# Editing an antibody Fv against an XRE family transcriptional regulator

The surface covered by this antibody Fv lay across helices and adjoining loops of its target, an XRE family transcriptional regulator from Bacillaceae. It mixed hydrophobic and small polar side chains with several lysines, an arginine and an aspartate.

Target sequence: MNTKLNTWIQKHNLDLQWFQEASKFPSYQVQKLLDDPQYKPDGTTMRIVLSIVKKKEDTAKLSDFWDV

Starting Fv: VH: EVQLVQSGAEVKKPGESLKISCKGSGYTFTDYELGWVRQMPGKGLEWMGIIWIGYSYTRYSPSFQGQVTISADKSITTAYLQWSSLKASDTAMYYCARYPFYPPPGFDHWGQGTLVTVSS VL: DIVMTQTPLSSPVTLGQPASISCRSSQSLLLTKEFTSLYWLQQRPGQPPRLLIYEASNRFSGVPDRFSGSGAGTDFTLKISRVEAEDVGVYYCMQDYEEPATFGGGTKVEIK

Computed backbone of the complex, before any changes:
């Protein structure tokens, strides 16, 4: 199952390697963020993700990725 | 200048309701989270919860879930902490603090505190 | 919940001498390869807390360079290279690796 974050990455012609390098998250965390639609990360993780996403899409919002 | 100005000290009786406020100025209110921290007399700090202002998304410490309500009014750049029924054990200093949504992280500005005294 | 343990409880220090405060977390605070979710706060007498150090080692804007943070994983240290009178107060470590954010019990720095 793809997360909304994984779909966003593919839509922007990016890949797993880009996200791993941009975020610096360990592999298990990357796997949860990209492949587990039930995973709701803590606030610090969400802030990191949104900060790197906004470098590609300035208008990105938290609600684009998680039910908030 | 960034400021977080809290409402004045409160003296209440057990069972009464209370809503205290934290007004932010000098920054874009919706670009920050705002957390509430309790300090009981002579004790350390306790994280109560936080609201992501721009998303109206609130998270609570399990110790405070169901005990308080955190909210905000963006039109007047004000966050709130409220109790429906105070207990004597709620006697404490309460701080609001902002947390940037974007790096660098951390509670970078704090309100002056609101002393809440609950006694019979 | 992540438990944060500070030592010492009290640190009486002669003016101009160094002080060192230890904080230990019950699990690693390394969230990414480059991000450690550890912070140091100072609370002067009668004042709200103020941020000193973010991400274990970075001084917040306006914090004097006599304050330095170090450490990784579960063991962290705040050092004051030369204690001044205005450094009297209680120092807290804090984590926000996971919610609830939690604080150490505090270390009181005082002049002897």
């Amino acid at each position: 199952m793809n997360t909304k974050l994984n779909t966003w990455i593919q839509k922007h012609n990016l890949d797993l390697q880009w996200f791993q390098e941009a975020s610096k998250f360990p592999s298990y965390q990357v796997q949860k963020l990209l492949d587990d639609p039930q995973y709701k990360p803590d606030g610090t993780t969400m802030r990191i993700v949104l900060s790197i996403v906004k470098k590609k899409e300035d208008t990105a919002k938290l609600s684009d990725f998680w039910d908030v | 200048e960034v400021q977080l100005v809290q409402s004045g000290a409160e003296v209440k009786k057990p069972g009464e309701s209370l809503k205290i406020s934290c007004k932010g100025s000098g920054y874009t209110f919706t670009d920050y989270e705002l957390g509430w921290v309790r300090q009981m007399p002579g004790k350390g700090l306790e994280w109560m919860g936080i609201i992501w202002i721009g998303y109206s998304y609130t998270r609570y410490s399990p110790s405070f879930q169901g005990q308080v309500t955190i909210s905000a009014d963006k039109s007047i750049t004000t966050a709130y902490l409220q109790w429906s029924s105070l207990k004597a054990s709620d006697t404490a200093m309460y701080y609001c603090a902002r947390y940037p949504f974007y790096p660098p992280p951390g509670f970078d500005h704090w309100g002056q505190g609101t002393l809440v005294t609950v006694s019979s | 919940d992540i438990v944060m343990t500070q030592t010492p409880l009290s640190s009486p220090v002669t003016l101009g001498q160094p002080a060192s405060i230890s904080c230990r977390s019950s699990q690693s605070l390394l969230l990414t390869k480059e991000f450690t979710s550890l912070y140091w706060l100072q609370q002067r007498p009668g004042q709200p807390p103020r941020l000193l150090i973010y991400e274990a080692s970075n001084r917040f804007s306006g914090v004097p360079d006599r304050f330095s943070g170090s450490g990784a994983g579960t063991d962290f240290t705040l050092k004051i290279s030369r204690v001044e009178a205005e450094d009297v107060g209680v120092y807290y470590c804090m984590q926000d690796y996971e919610e609830p954010a939690t604080f150490g019990g505090g270390t009181k720095v005082e002049i002897k």

All structures and binding outcomes here were computed predictions, and none was measured experimentally. Antibody residues carry the prefix HC (heavy chain) or LC (light chain), and unprefixed residues belong to the target. Numbering is sequential along each chain. Each mutant was compared with the parent sequence, meaning the best design up to that point.

## HC G54→E

The first mutant replaced a glycine in CDR-H2 with glutamate. The starting Fv could not be placed reliably on the target, so the glycine had no assignable contacts.

The mutant outperformed the parent sequence in silico, and the edit was carried forward. HC E54 formed a salt bridge with K61, which probably helped anchor the loop in a way glycine could not.

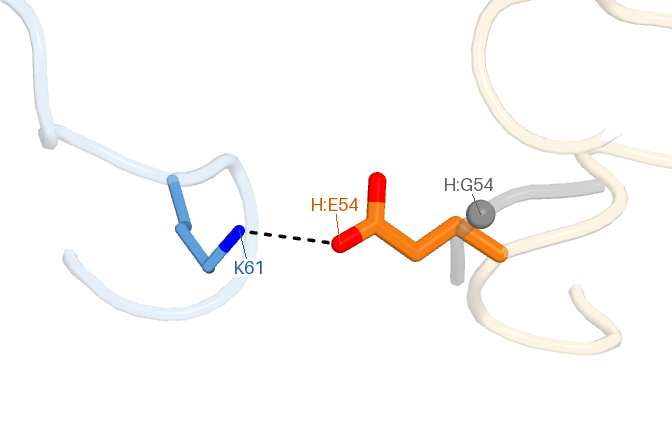
HC G54→E beside target K61, with the old residue in gray, the new one in orange and the target in blue. Here and below, any dashes link polar atoms that lie close in one sampled model; the description keeps to bonds found in a majority of the models.

## LC E99→R

In CDR-L3, LC E99 lay close to the similarly charged D42. Arginine reversed its charge.

This mutant underperformed badly in silico and was discarded. It had no dependable binding pose, so contacts could not explain the loss. Although a positive charge might have been expected to complement D42, the bulkier arginine may have fitted poorly.

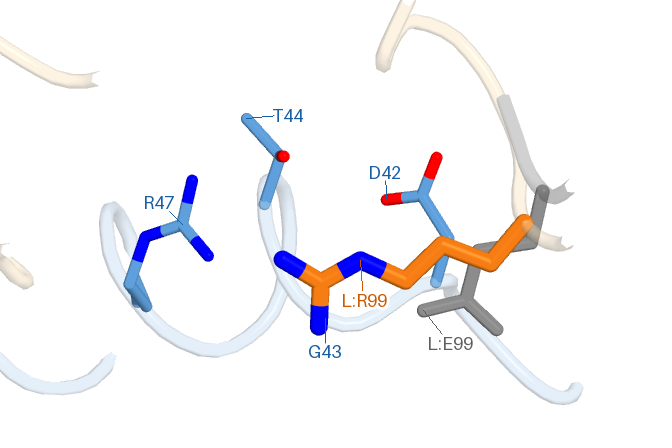
LC E99→R with target D42, G43, T44 and R47.

## HC W52→F

The CDR-H2 tryptophan, which rested against G43, M46 and L62, was reduced to phenylalanine.

In silico, the mutant matched the parent sequence, which was retained. The smaller ring kept only L62, and HC Y57 lost a hydrogen bond to K40, while LC L31 gained contact with I48. A smaller aromatic residue apparently sufficed here.

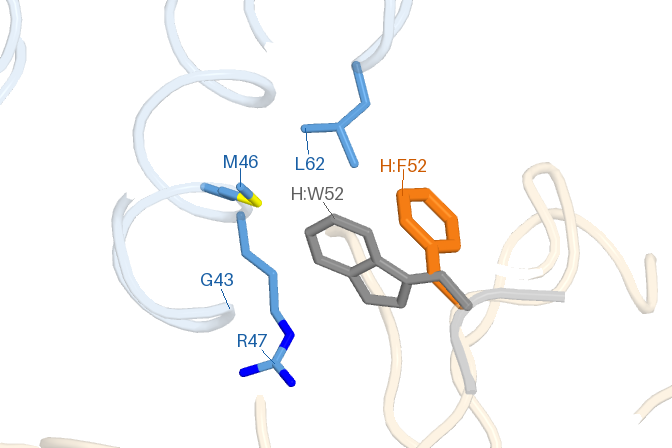
HC W52→F with target G43, M46, R47 and L62.

## HC R59→H and LC E99→L

Histidine replaced HC R59, a CDR-H2 residue that grazed G43, and leucine replaced LC E99 near D42.

Together the edits underperformed by a wide margin in silico, and neither was kept. No reliable complex emerged, and the blame could not be divided. Still, removing the negative charge at LC position 99 had again accompanied a loss.

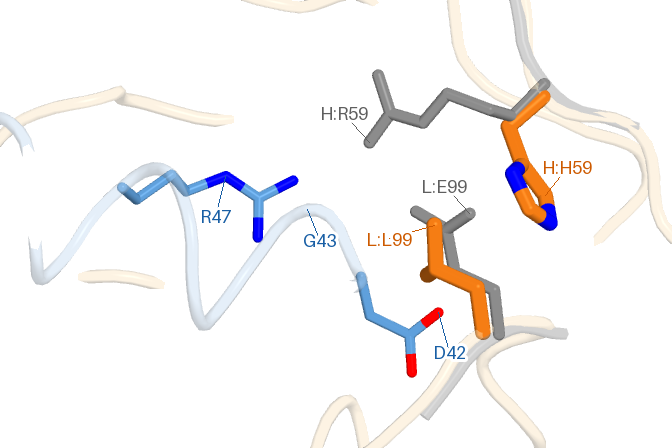
HC R59→H and LC E99→L laid onto the pose of the parent sequence, with target D42, G43 and R47.

## HC E33→W

HC E33 in CDR-H1 formed a salt bridge with R47. This edit substituted a large, uncharged tryptophan.

The mutant underperformed in silico and was set aside. Its placement on the target was uncertain, plausibly because R47 had lost a charge partner, although the ring's bulk could also have contributed.

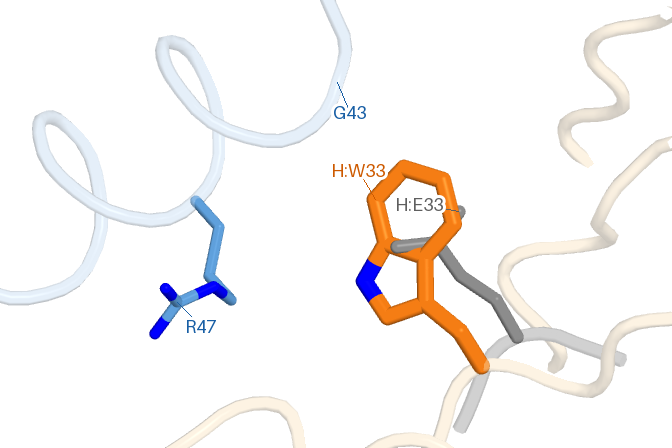
HC E33→W with target G43 and R47.

## LC E34→D

LC E34 in CDR-L1 lay against K24. Aspartate preserved its charge on a side chain one carbon shorter.

Performance in silico was essentially unchanged, so glutamate stayed. LC D34 maintained the contact with K24 and added a salt bridge to it. Such pairs compete with hydration, which may explain why this one brought no clear benefit.

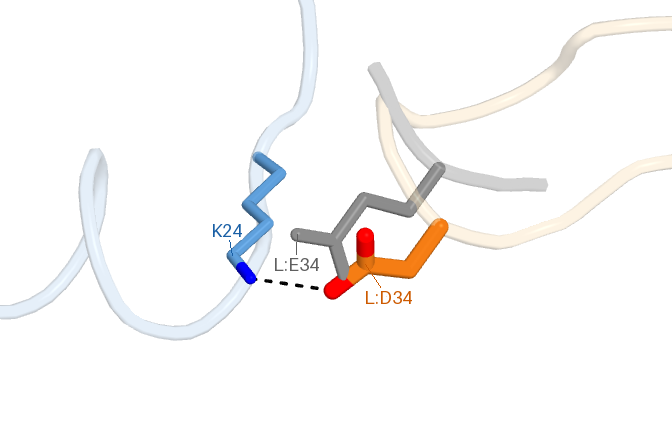
LC E34→D beside target K24.

## HC W52→S and LC T32→V

Serine replaced the tryptophan that covered G43, M46 and L62. In CDR-L1, valine replaced LC T32, which contacted K24 and F25.

The double mutant fell far short of the parent sequence in silico and was dropped. It yielded no trustworthy pose. Serine removed the aromatic surface that phenylalanine had partly preserved, and valine removed a hydroxyl, so either edit could have been responsible.

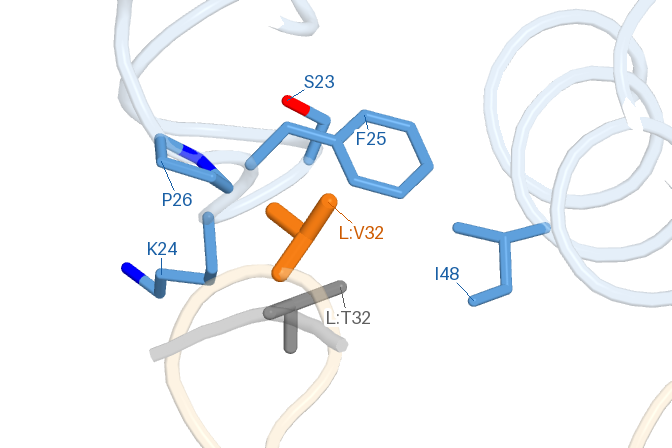
LC T32→V laid onto the pose of the parent sequence, with target K24, F25 and neighboring residues.

## LC E98→K

LC E98 was another CDR-L3 glutamate close to the negative charge of D42. Here it became lysine.

The two sequences performed about equally in silico, and the edit was not adopted. LC K98 only brushed D42, while LC L31 picked up contact with I48. Charge at this position seemed to matter little.

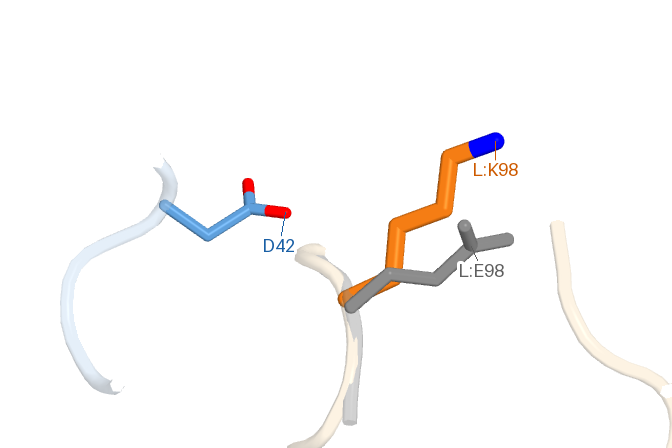
LC E98→K beside target D42.

## HC P100→G

A proline in CDR-H3, in only marginal contact with R47, was exchanged for glycine.

This mutant greatly outperformed the parent sequence in silico and took its place. Glycine made no persistent target contact, but the interface shifted elsewhere. HC W52 left G43 and reached R47 and L50, HC Y57 gained M46 while losing its hydrogen bond to K40, and HC Y102 lost K54. Releasing proline's backbone constraint may have let the loops settle more favorably against the target helix.

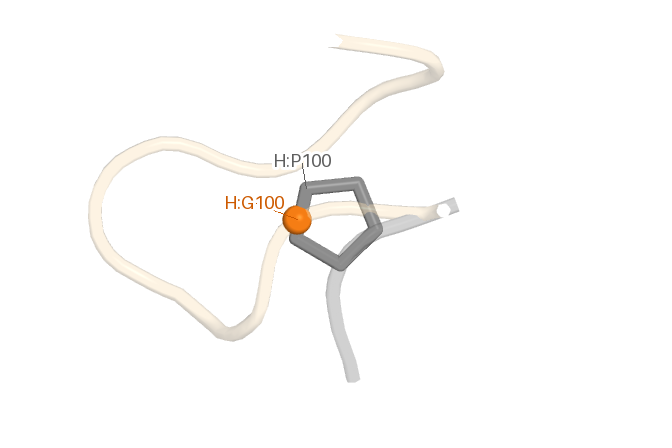
Close-up of HC P100→G.

## HC Y102→S and LC T32→D

HC Y102 in CDR-H3, which leaned on S51, became serine. LC T32, against K24 and F25, became aspartate.

In silico the pair underperformed severely and was rejected. No pose could be assigned with confidence. Losing the aromatic ring or placing a charge beside F25 might each have been costly, but the effects were not separated.

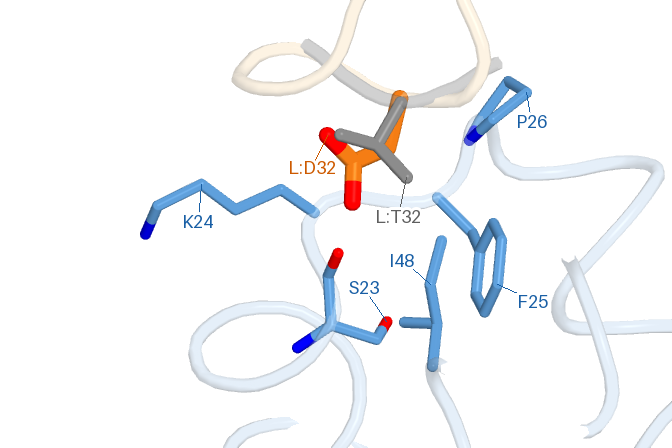
LC T32→D laid onto the pose of the parent sequence, with target S23, K24, F25, P26 and I48.

## HC Y99→R

HC Y99 in CDR-H3 lay against R47 and was changed to arginine.

The mutant underperformed heavily in silico, leaving the parent sequence in place. HC R99 hydrogen bonded to T44 and LC E34 gained a salt bridge with K24, but HC Y57 lost M46 and LC F35 lost T44. HC R59 also no longer sat near R47. An added positive charge near R47 probably disturbed the interface more than the new bonds could repay.

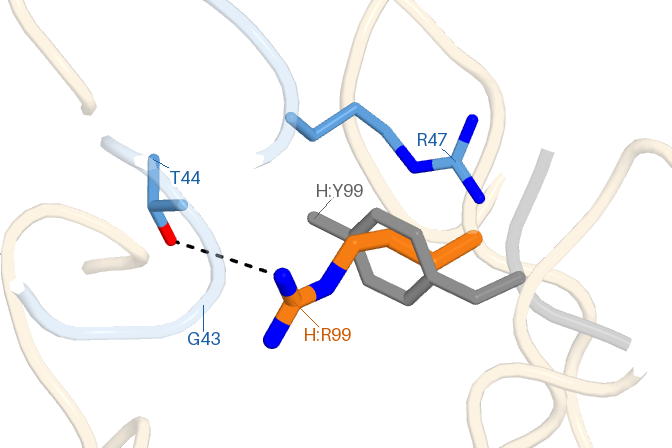
HC Y99→R with target G43, T44 and R47.

## LC F35→I

Isoleucine replaced the CDR-L1 phenylalanine that contacted T44 and I48.

The result in silico was a near tie, and phenylalanine was retained. LC I35 touched only I48, which LC L31 now reached as well. The aromatic ring appeared dispensable.

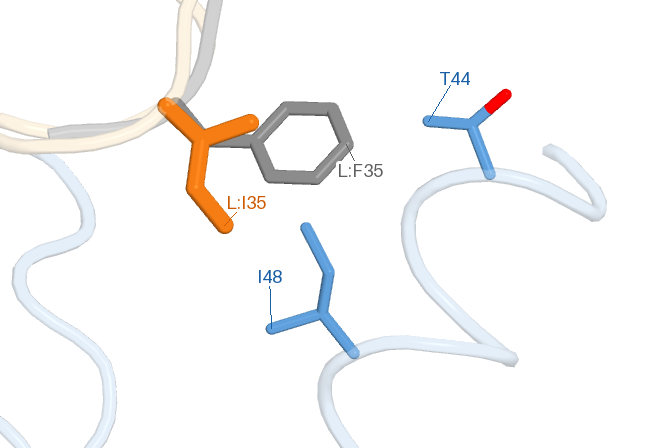
LC F35→I with target T44 and I48.

## HC E33→P and HC Y57→F

Proline replaced HC E33, the salt bridge partner of R47. HC Y57 in CDR-H2, which lay across K40, M46 and V68, became phenylalanine.

This combination strongly underperformed in silico and was not kept. Its binding geometry was unresolved. Loss of the salt bridge would fit the earlier result with HC E33→W, though proline's rigidity or the missing tyrosine hydroxyl could also have mattered.

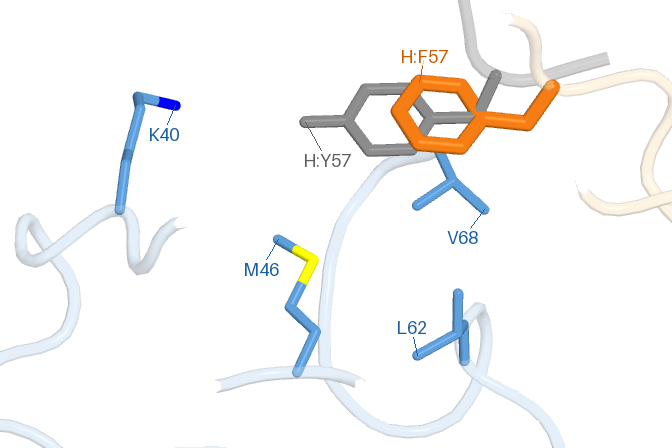
HC Y57→F with target K40, M46, L62 and V68.

## HC Y99→Q and LC E98→N

Both edits introduced neutral amides: glutamine for the tyrosine against R47, and asparagine for the glutamate near D42.

The mutant outperformed the parent sequence in silico, and both edits were carried forward. HC Q99 stayed against R47, LC N98 made only glancing contact with D42, and LC E99 now nestled against D42. A slimmer polar neighbor may have suited R47, and repulsion near D42 may have eased, but neither edit was tested alone.

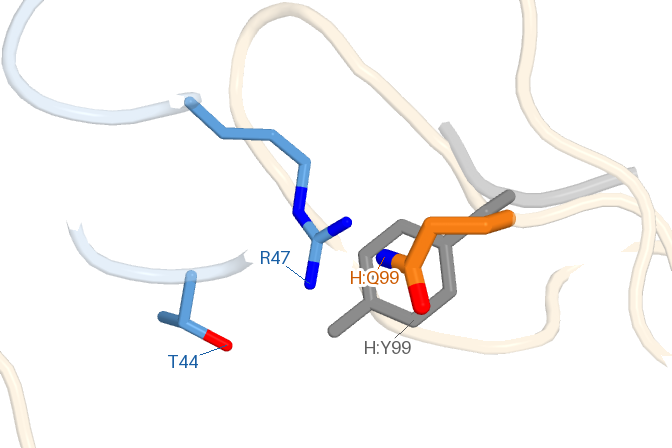
HC Y99→Q with target T44 and R47.

## HC Q99→F

The newly introduced glutamine, in contact with R47, was changed to phenylalanine.

In silico, this mutant underperformed sharply, so glutamine remained. The ring still met R47, but LC E99 lost both its close fit against D42 and its hydrogen bond to the G43 backbone. A rigid, nonpolar ring here seemed to unsettle the neighboring light chain contacts.

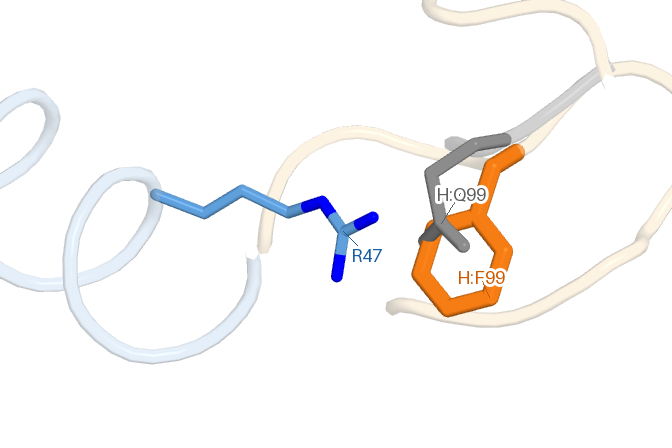
HC Q99→F beside target R47.

## LC F35→Q

LC F35, still in contact with T44 and I48, was replaced with polar glutamine.

The mutant ran about level with the parent sequence in silico and was not adopted. LC Q35 kept only I48, while HC F101 gained contact with S51. As with isoleucine, the contact with T44 from this position seemed expendable.

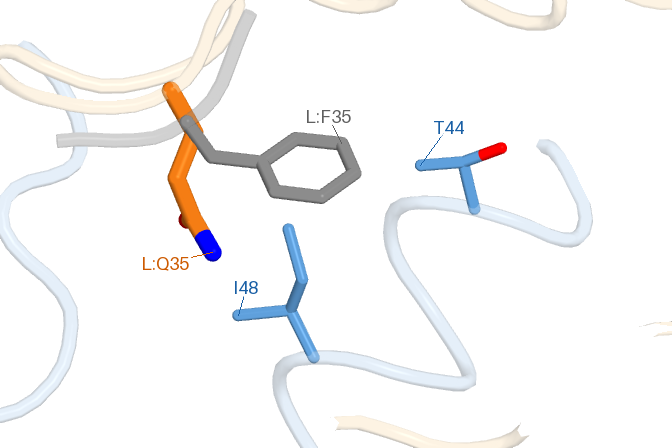
LC F35→Q with target T44 and I48.

## LC T32→I and LC E99→R

Isoleucine replaced LC T32 beside K24 and F25, and arginine replaced LC E99. Despite their shared charge, that glutamate lay against D42 and hydrogen bonded to it through its own backbone. It also bonded to the backbone of G43.

The mutant underperformed by a large margin in silico and was discarded. It could not be positioned reliably. LC E99→R had been very damaging alone in an earlier parent sequence and may have sufficed here, leaving the effect of isoleucine unknown.

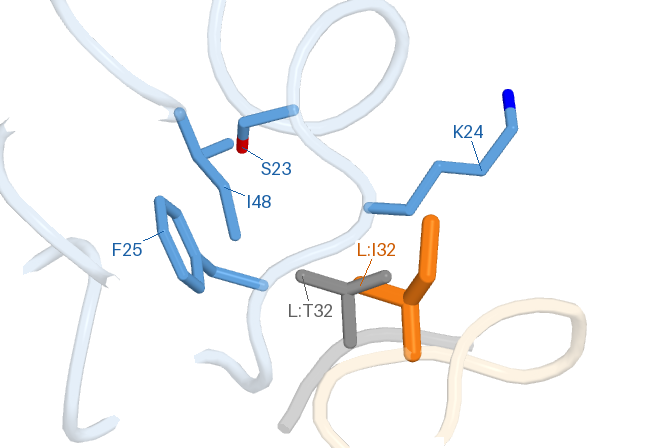
LC T32→I laid onto the pose of the parent sequence, with target S23, K24, F25 and I48.

## The design with HC G54→E, HC Y99→Q, HC P100→G and LC E98→N

The best design overall carried these four edits. It far outperformed the starting Fv in silico, and its interface was predicted with confidence.

Final Fv: VH: EVQLVQSGAEVKKPGESLKISCKGSGYTFTDYELGWVRQMPGKGLEWMGIIWIEYSYTRYSPSFQGQVTISADKSITTAYLQWSSLKASDTAMYYCARQGFYPPPGFDHWGQGTLVTVSS VL: DIVMTQTPLSSPVTLGQPASISCRSSQSLLLTKEFTSLYWLQQRPGQPPRLLIYEASNRFSGVPDRFSGSGAGTDFTLKISRVEAEDVGVYYCMQDYNEPATFGGGTKVEIK

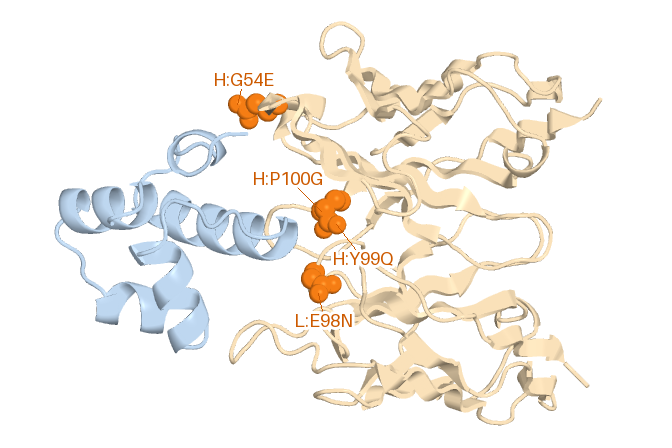
The whole final complex, with the target in pale blue, the Fv in pale orange and side chains that differ from the start as orange spheres.

## What the predictions favored against this target

The modelled interface centered on R47, which formed salt bridges with HC E33 and LC D96 and was flanked by HC W52, HC Q99 and HC F101. The predictions favored an acid at HC position 33, another at HC position 54 to meet K61, glutamine over phenylalanine at HC position 99, and flexible glycine at HC position 100.

Aromatic residues covered the hydrophobic patch of M46, L50, L62 and V68. These were HC W52, where phenylalanine was tolerated, together with HC Y55, HC Y57 and HC F101, whose individual importance was not tested. On the light chain, CDR-L1 met K24, F25, T44 and I48, and the predictions favored keeping LC E99 against D42 and G43 despite the apparent charge conflict. LC positions 34, 35 and 98 tolerated the substitutions tried.

The predictions argued against arginine or phenylalanine at HC position 99, arginine at LC position 99, and removal of the acid at HC position 33. Serine at HC position 52 or 102 and replacements of LC T32 also warranted caution, although they underperformed only in double mutants.